Substitutions in an antibody Fv directed at a HicB family antitoxin from Salinicoccus

The target was a type II toxin-antitoxin system HicB family antitoxin from Salinicoccus; the sequence used may be one domain of it. Antitoxins of this kind neutralize a partner toxin. The binder was an antibody Fv with one heavy and one light variable domain. Residues are numbered sequentially along each chain as shown.

Target sequence: MRTVDDQMNLNYEVIVAEERDFDGTVYYVAFHEELFGIEGVGDTKEEAIQDLKQSKEIWFRNMIENDDYVPLPKNFER

Starting design, heavy and light chains: VH: EVQLVESGGGLVQPGGSLRLSCAASGFSLSNANMHWVRQAPGKGLEWVASIKSDGRTKYYADSVKGRFTISADTSKNTAYLQMNSLRAEDTAVYYCARASHRPYQPIDYWGQGTLVTVSS VL: DIQMTQSPSSLSASVGDRVTITCRASQSIGLLLAWYQQKPGKAPKLLIYSALFLQSGVPSRFSGSRSGTDFTLTISSLQPEDFATYYCQQYGSYPYTFGQGTKVEIK

Predicted complex (target, then binder):
Amino acid sequence: MRTVDDQMNLNYEVIVAEERDFDGTVYYVAFHEELFGIEGVGDTKEEAIQDLKQSKEIWFRNMIENDDYVPLPKNFER
Amino acid sequence: EVQLVESGGGLVQPGGSLRLSCAASGFSLSNANMHWVRQAPGKGLEWVASIKSDGRTKYYADSVKGRFTISADTSKNTAYLQMNSLRAEDTAVYYCARASHRPYQPIDYWGQGTLVTVSS
Amino acid sequence: DIQMTQSPSSLSASVGDRVTITCRASQSIGLLLAWYQQKPGKAPKLLIYSALFLQSGVPSRFSGSRSGTDFTLTISSLQPEDFATYYCQQYGSYPYTFGQGTKVEIK
């Protein structure tokens, strides 16, 4: 049985990008290349990663509830 | 503050040409994918063209292929839409729009548009 | 090409009403759907991205959902400033395509 918790525990690589507002204020965007359309945003890398985790849970729940394809991590072993 | 300011619209006869400009501020075109979306009077939104942040990868709606060319000049932070062989059905407000260059990002900022009228 | 079929084309509602607008994709787009609000004479404004997520600065009365290729924008309690035209748009593949729009009018 595939669950949201199962997907949340898979080893997706987190990529964090530094971004700047128009006034030069630095903020961070966190995402996974395999999971398109979702990001986390924060004033620190840690906040962005936590925001991503929340969005990722919602994303997985929707995909699993719709019996939709969920990409595996790039380095996932069979 | 992200801003997109379109210019270059106007009245033109069928078969004519116009060049639209979209001056961007608050971000660099090298970090964005740029789009042109049009809206005929009283009608819905129609995507027209896109240019990726690399300044080279371009996409066009079938209705404008061969007639319109999207381009970007990063030194002026400005995107362009060259419109040739204009037809009456090209009459619309043309919006410049941006998305972050990261994969699968939505259009998140729009300009206020510039009106193109193609009429005899 | 992916066609987006939006319904209804217009609706009348009162302040405080729950409003639901639907959009159907002609083929799978996953969650790569956005909802836009457009007021007369103004540019569209992003409300919902990736079908489910509220854009920063957008009131929480707006929400999005998805079941298969059917997508829904819900306004839980309509406010005077919500009378506008709403568009869905898929951004999973080129050409990008919009729904035909739903005009929400005051009753």
């Amino acid at each position: 049985m595939r669950t949201v918790d199962d997907q949340m525990n898979l080893n997706y690589e987190v990529i964090v990008a530094e971004e700047r507002d128009f006034d030069g204020t630095v903020y961070y965007v966190a995402f996974h290349e395999e999971l398109f359309g979702i990001e986390g945003v924060g004033d620190t890398k840690e906040e962005a990663i936590q925001d991503l985790k929340q969005s990722k849970e919602i994303w997985f729940r929707n995909m699993i509830e719709n019996d939709d394809y969920v990409p595996l991590p790039k380095n996932f072993e069979r | 503050e992200v801003q997109l300011v379109e210019s270059g619209g106007g009245l033109v006869q069928p078969g004519g040409s116009l060049r639209l400009s979209c001056a961007a501020s608050g971000f660099s075109l090298s970090n964005a994918n740029m789009h042109w979306v049009r809206q005929a009077p009283g009608k819905g939104l129609e995507w027209v063209a896109s240019i990726k942040s690399d300044g080279r990868t371009k996409y066009y709606a079938d209705s404008v292929k061969g007639r319109f060319t999207i381009s970007a000049d990063t030194s002026k932070n400005t995107a362009y839409l060259q419109m040739n062989s204009l037809r009456a059905e090209d009459t619309a407000v043309y919006y410049c729009a941006r998305a972050s260059h990261r994969p699968y990002q939505p259009i998140d900022y729009w300009g206020q548009g510039t009106l193109v009228t193609v009429s005899s | 090409d992916i066609q987006m079929t939006q319904s209804p084309s217009s609706l009348s509602a009162s302040v405080g009403d729950r409003v639901t607008i639907t959009c159907r994709a002609s083929q799978s787009i996953g969650l790569l759907l956005a909802w836009y609000q457009q007021k007369p004479g103004k540019a569209p404004k992003l409300l919902i991205y990736s079908a489910l997520f509220l854009q920063s600065g957008v009131p929480s009365r707006f929400s999005g959902s998805r079941s298969g290729t059917d997508f829904t924008l819900t306004i839980s309690s309509l406010q005077p400033e919500d009378f506008a035209t709403y568009y869905c748009q898929q951004y999973g593949s080129y050409p990008y395509t919009f729904g035909q729009g739903t005009k929400v009018e005051i009753k």

No laboratory measurements were used: the structures and the binding outcomes described here are all computational predictions.

In the starting model, the light chain covered a largely nonpolar patch on the target. Light Phe53 lay against target Ile38, Ser55, Ile58 and Trp59, light Leu31 against Trp59 and Met63, and light Leu52 against Asn62. The side chain of light Ser50 hydrogen-bonded to the backbone of target Gly37. At the edge of this patch, light Arg66 formed a salt bridge with target Asp68 and hydrogen bonds to Asn62 through both its backbone and its side chain, while the backbone of light Gly68 hydrogen-bonded to Asn66. The heavy chain reached an acidic strand region, where heavy Arg102 formed salt bridges with target Glu19 and Glu39 and heavy Gln105 hydrogen-bonded to Glu39. Heavy Tyr104 rested on target Phe36, and heavy Glu1 on Phe22. Each trial below altered the best design so far.

Trial 1 tested the light-chain substitution G30V, in CDR-L1. Following G30V, the binder was predicted to bind the target far more tightly, and the variant became the best design so far. Gly30 had made no steady contact, whereas Val30 lay against target Phe36 and Met63, and light Leu52 also reached Ile58. A likely reason is that valine offered a nonpolar side chain to nonpolar neighbors where glycine had none.

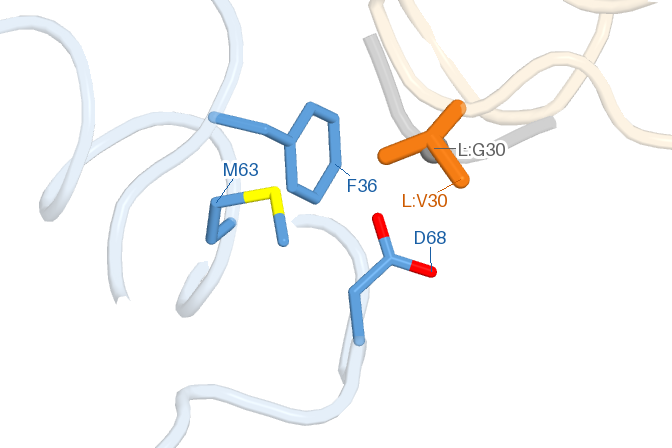
Light G30V, with the old side chain in gray, the new one in orange, and target Phe36, Met63 and Asp68 in blue. Dashes in these pictures mark polar contacts in a single prediction; the text counts only contacts that most of the models share.

Trial 2 tested the light-chain substitution F53T, in CDR-L2. The complex between the target and the F53T variant was predicted to bind far less tightly than the best design so far, so Phe53 was retained. Phe53 had been in contact with target Ile38, Ser55, Ile58 and Trp59; with Thr53, the model could not place the two partners together reliably. Threonine is smaller, more polar and not aromatic, so it probably could not fill the same role.

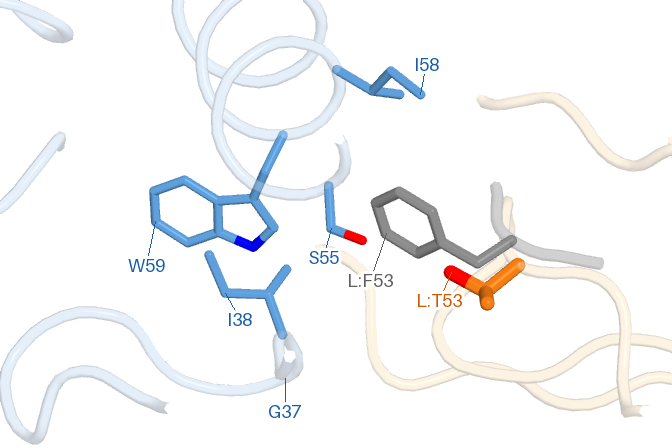
Light F53T, shown with target Gly37, Ile38, Ser55, Ile58 and Trp59.

Trial 3 tested the light-chain substitution V30F. The V30F variant was thought to leave the binder about as able to bind the target, and Val30 was kept. Phe30 still touched target Phe36 but exchanged Met63 for Asp68, while light Leu31 gained contact with Asn62. The larger aromatic side chain seems to have traded contacts without a net gain.

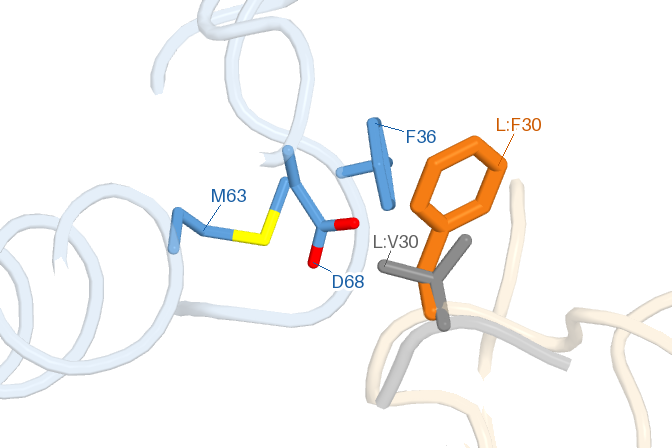
Light V30F, shown with target Phe36, Met63 and Asp68.

Trial 4 combined the heavy-chain substitutions L29I and R56I with the light-chain substitution V30L. Regarding the target, the triple variant was predicted to be about as good a binder as the best design so far, which was left unchanged. Heavy positions 29 and 56 made no steady contact before or after. Leu30 lay against target Phe36 and Asp68 rather than Phe36 and Met63, and light Leu31 again gained Asn62. Leucine, also nonpolar, probably served much as valine had.

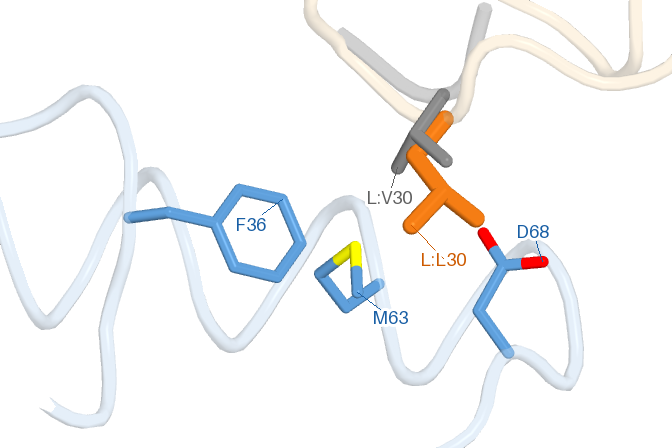
Light V30L, shown with target Phe36, Met63 and Asp68.

Trial 5 combined the heavy-chain substitutions R56S and H101K with the light-chain substitution V30G. The binder bearing all three was predicted to stick to the target worse than the best design so far, and none was kept. Neither heavy position made steady contact before or after. In the light chain, the contacts of Val30 with target Phe36 and Met63 gave way to a faint touch on Asp68 by Gly30. The loss of a nonpolar side chain there is a plausible cause, though the trial did not isolate it.

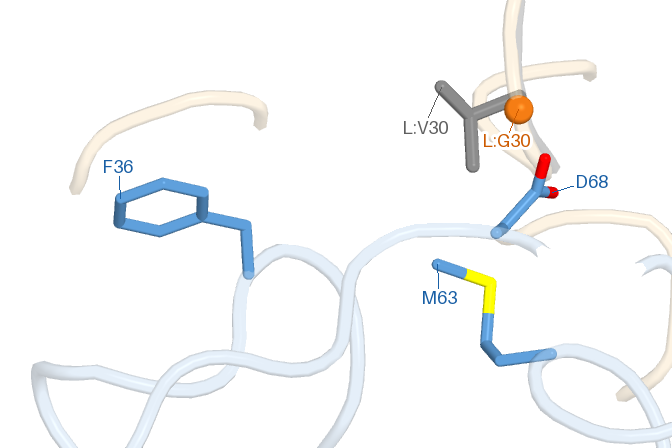
Light V30G, shown with target Phe36, Met63 and Asp68.

Trial 6 combined the heavy-chain substitutions G26L and F27L, in CDR-H1, with the light-chain substitution L31Y. Following these changes, the binder was predicted to bind the target far less tightly, and the best design so far stood. Heavy Leu26 settled against target Phe22, which Gly26 had only grazed, and Leu27 brushed the same residue. Light Tyr31 kept Trp59 and Met63, added Ile38, and hydrogen-bonded through its side chain to the backbone of Phe36. Yet light Val30 and Leu32 both lost Phe36, and light Phe53 lost Ile38. The bulkier tyrosine may have displaced its neighbors, but the three changes cannot be separated.

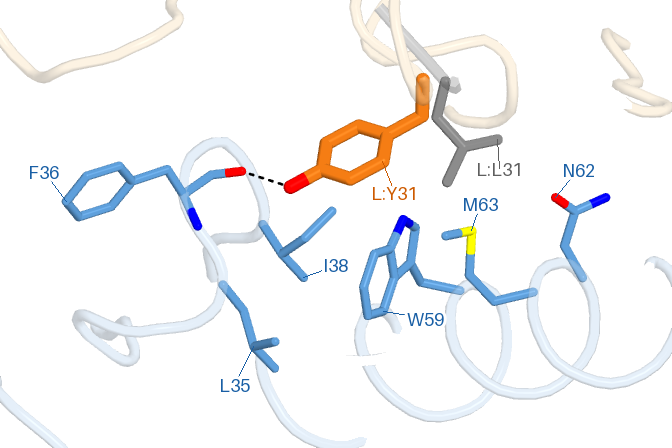
Light L31Y, shown with target Leu35, Phe36, Ile38, Trp59, Asn62 and Met63.

Trial 7 combined the heavy-chain substitution R102G, in CDR-H3, with the light-chain substitutions V30L and L31F. The complex between the target and this variant was predicted to bind far less tightly than the best design so far, and no change was carried forward. Before, heavy Arg102 had formed salt bridges with target Glu19 and Glu39 and rested on Val29, light Val30 had touched Phe36 and Met63, and light Leu31 had touched Trp59 and Met63. Afterwards, the model gave no dependable arrangement of the complex. Glycine cannot supply arginine's positive charge, which may have contributed, but the trial did not test that loss alone.

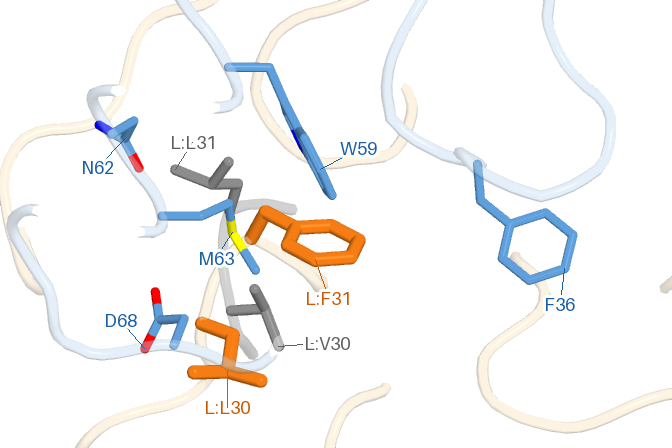
Light L31F and V30L, shown with target Phe36, Trp59, Asn62, Met63 and Asp68.

Trial 8 tested the heavy-chain substitution Q105H, in CDR-H3. The Q105H variant was thought to leave the binder about as able to bind the target, and Gln105 was retained. His105 kept the hydrogen bond to target Glu39 and also lay against it. Both side chains are polar and can hydrogen-bond, which fits the similar prediction.

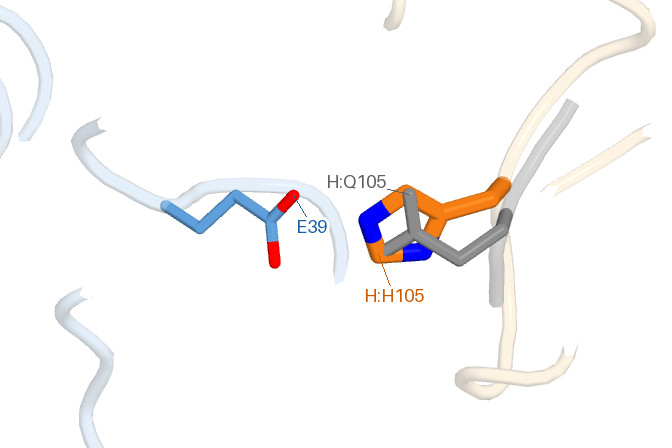
Heavy Q105H, shown with target Glu39.

Trial 9 combined the heavy-chain substitution F27S with the light-chain substitutions L31E and L52Y. Regarding the target, this variant was predicted to be a far worse binder than the best design so far, which remained in place. Heavy Phe27 had made no steady contact, but light Leu31 had lain against target Trp59 and Met63, and light Leu52 against Ile58 and Asn62. With the three changes, no reliable placement of the partners was obtained. A charged glutamate would be expected to suit the nonpolar surroundings of position 31 poorly, although the other changes may also have mattered.

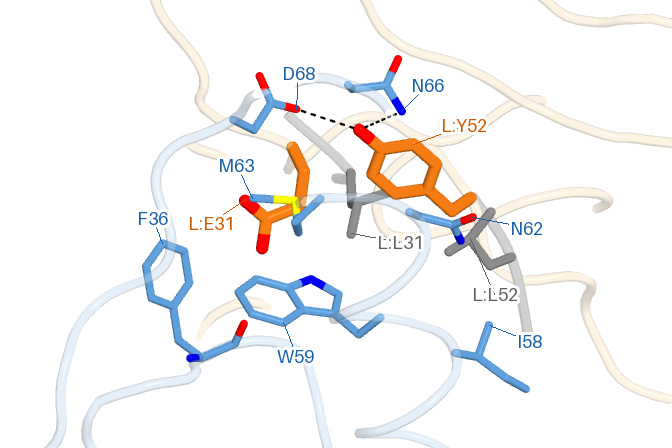
Light L31E and L52Y, shown with target Phe36, Ile58, Trp59, Asn62, Met63, Asn66 and Asp68.

Trial 10 combined the heavy-chain substitutions N33D, T57S and Q105M. The binder bearing all three was predicted to stick to the target better than the best design so far, and all were carried forward. Positions 33 and 57 made no steady contact before or after. Met105 gave up the hydrogen bond of Gln105 to target Glu39 but lay against the same residue. These contacts do not clearly explain the gain, and no single change can be credited with it.

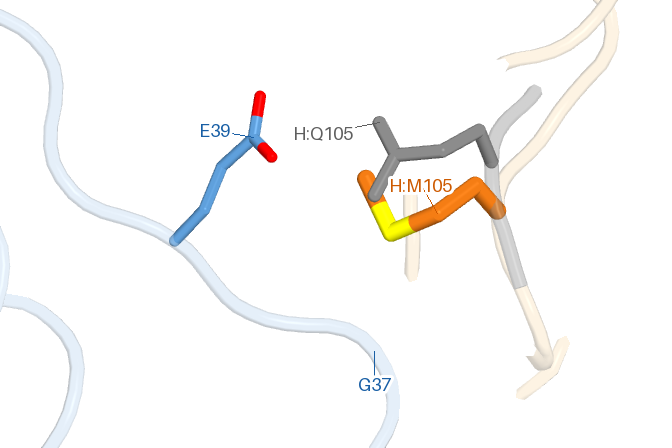
Heavy Q105M, shown with target Gly37 and Glu39.

Trial 11 tested the light-chain substitution V30T. Following V30T, the binder was predicted to bind the target about as tightly, and Val30 stayed. Thr30 kept contact with target Met63 but lost Phe36. Threonine is close to valine in size, which may be why its added polarity cost little.

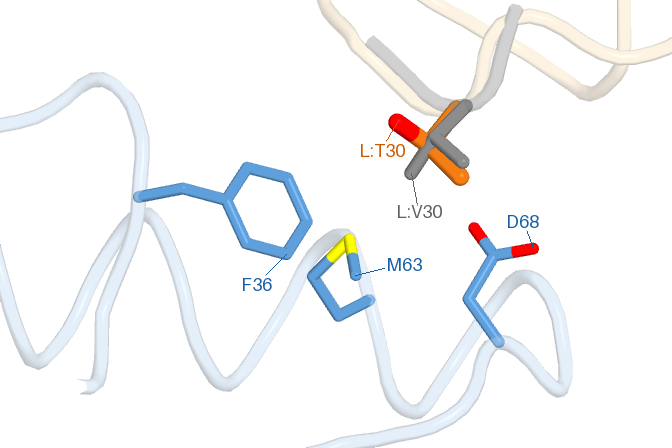
Light V30T, shown with target Phe36, Met63 and Asp68.

Trial 12 tested the light-chain framework substitution Y49N. The complex between the target and the Y49N variant was predicted to bind less tightly than the best design so far, so Tyr49 was kept. Tyr49 had lightly touched target Gly37 and Glu39; Asn49 grazed only Gly37, and heavy Met105 lost its contact with Glu39. The smaller, non-aromatic side chain probably gave this region less support.

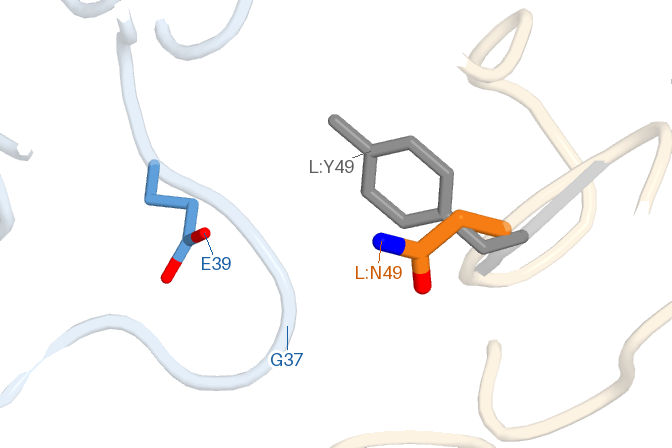
Light Y49N, shown with target Gly37 and Glu39.

Trial 13 combined the heavy-chain substitution R102V with the light-chain substitutions L32H and L52I. The triple variant was thought to leave the binder less able to bind the target, and none of its changes was kept. Heavy Val102 still touched target Phe31 and Glu39, but the salt bridges of Arg102 with Glu19 and Glu39 were gone. Light His32 kept Phe36, while light Ile52 kept Asn62 and lost Ile58. Heavy Asn31, Asn77 and Ser100 gained contacts with Glu19, Phe22 and Glu39 respectively, whereas heavy Glu1 lost Phe22 and the backbone of light Arg66 lost its hydrogen bond to Asn62. Replacing a positive charge with a neutral side chain beside two glutamates is a likely contributor, not a proven one.

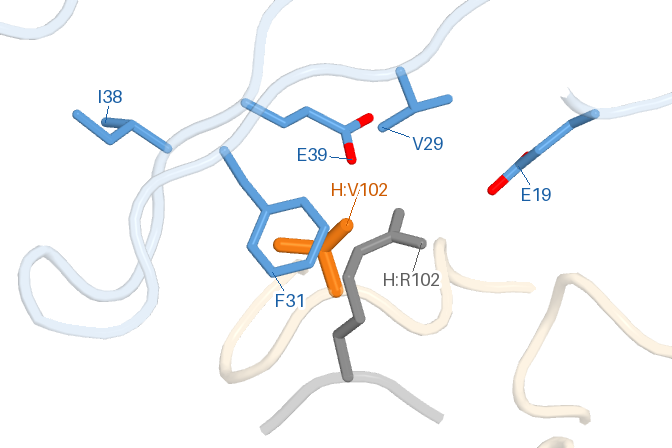
Heavy R102V, shown with target Glu19, Val29, Phe31, Ile38 and Glu39.

Trial 14 tested the heavy-chain substitution G26F. Regarding the target, the G26F variant was predicted to be a better binder than the best design so far, and it took that place. Gly26 had grazed target Phe22, yet Phe26 made no steady contact. Elsewhere, heavy Met105 gained Gly37, and the side chain of light Tyr49 gained a hydrogen bond to the backbone of Glu39. Any benefit therefore appears to have been indirect, and the contacts do not show how it arose.

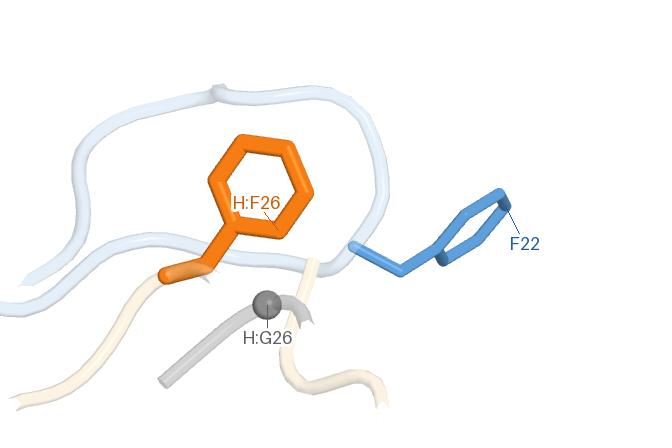
Heavy G26F, shown with target Phe22.

Trial 15 combined the heavy-chain substitutions R56S and H101K with the light-chain substitution L32K. The binder bearing all three was predicted to stick to the target better than the best design so far, and all were adopted. Heavy Ser56 and Lys101, like their predecessors, made no steady contact. Light Lys32 still lay against target Phe36, and light Leu31 gained Trp59, but heavy Arg102 lost its salt bridge with Glu19 and light Tyr49 lost its hydrogen bond to Glu39. Added positive charge may suit this acidic target, but the contacts do not settle the matter.

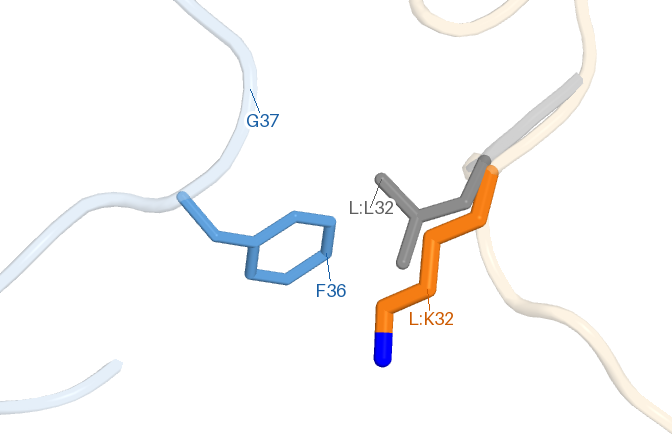
Light L32K, shown with target Phe36 and Gly37.

The variant from Trial 15 was the best design overall, and was predicted to bind far better than the starting design. It carried G26F, N33D, R56S, T57S, H101K and Q105M in the heavy chain, and G30V and L32K in the light chain.

Final design, heavy and light chains: VH: EVQLVESGGGLVQPGGSLRLSCAASFFSLSNADMHWVRQAPGKGLEWVASIKSDGSSKYYADSVKGRFTISADTSKNTAYLQMNSLRAEDTAVYYCARASKRPYMPIDYWGQGTLVTVSS VL: DIQMTQSPSSLSASVGDRVTITCRASQSIVLKLAWYQQKPGKAPKLLIYSALFLQSGVPSRFSGSRSGTDFTLTISSLQPEDFATYYCQQYGSYPYTFGQGTKVEIK

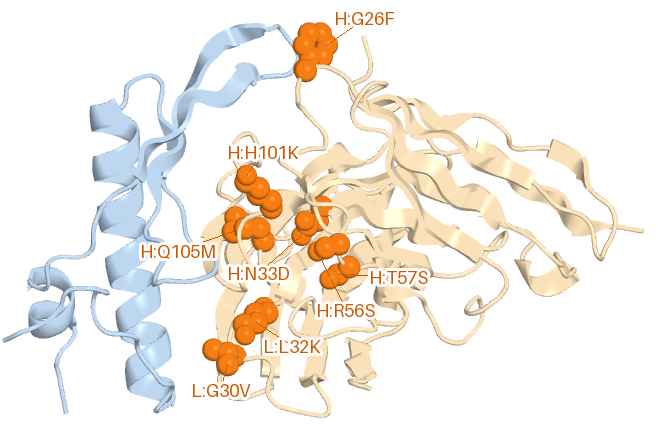
The whole final complex, with the target in pale blue, the binder in pale orange, and the side chains that differ from the start as orange spheres.

Taken together, the predictions favored a nonpolar light-chain surface against target Phe36, Ile38, Ile58, Trp59 and Met63. Light position 53 needed its large aromatic side chain, as threonine alone was far worse. Light position 30 needed a side chain rather than glycine; valine, phenylalanine and threonine were about equal, and leucine seemed so too. Leucine was the safest choice at light positions 31 and 52, although its replacements there were tried only in combinations. On the heavy chain, a positively charged Arg102 suited target Glu39 and sometimes Glu19, and both combinations that removed it fared worse. Heavy position 105 tolerated glutamine or histidine, with methionine present in the better designs, and light Tyr49 was preferred to asparagine. Light Ser50, Arg66 and Gly68 held polar contacts throughout the starting and final models but were never varied, so keeping them is prudent rather than tested. The predictions advised against shrinking light Phe53, emptying light position 30, or giving up the charge at heavy 102, and they gave reason for caution about placing an acidic residue at light 31.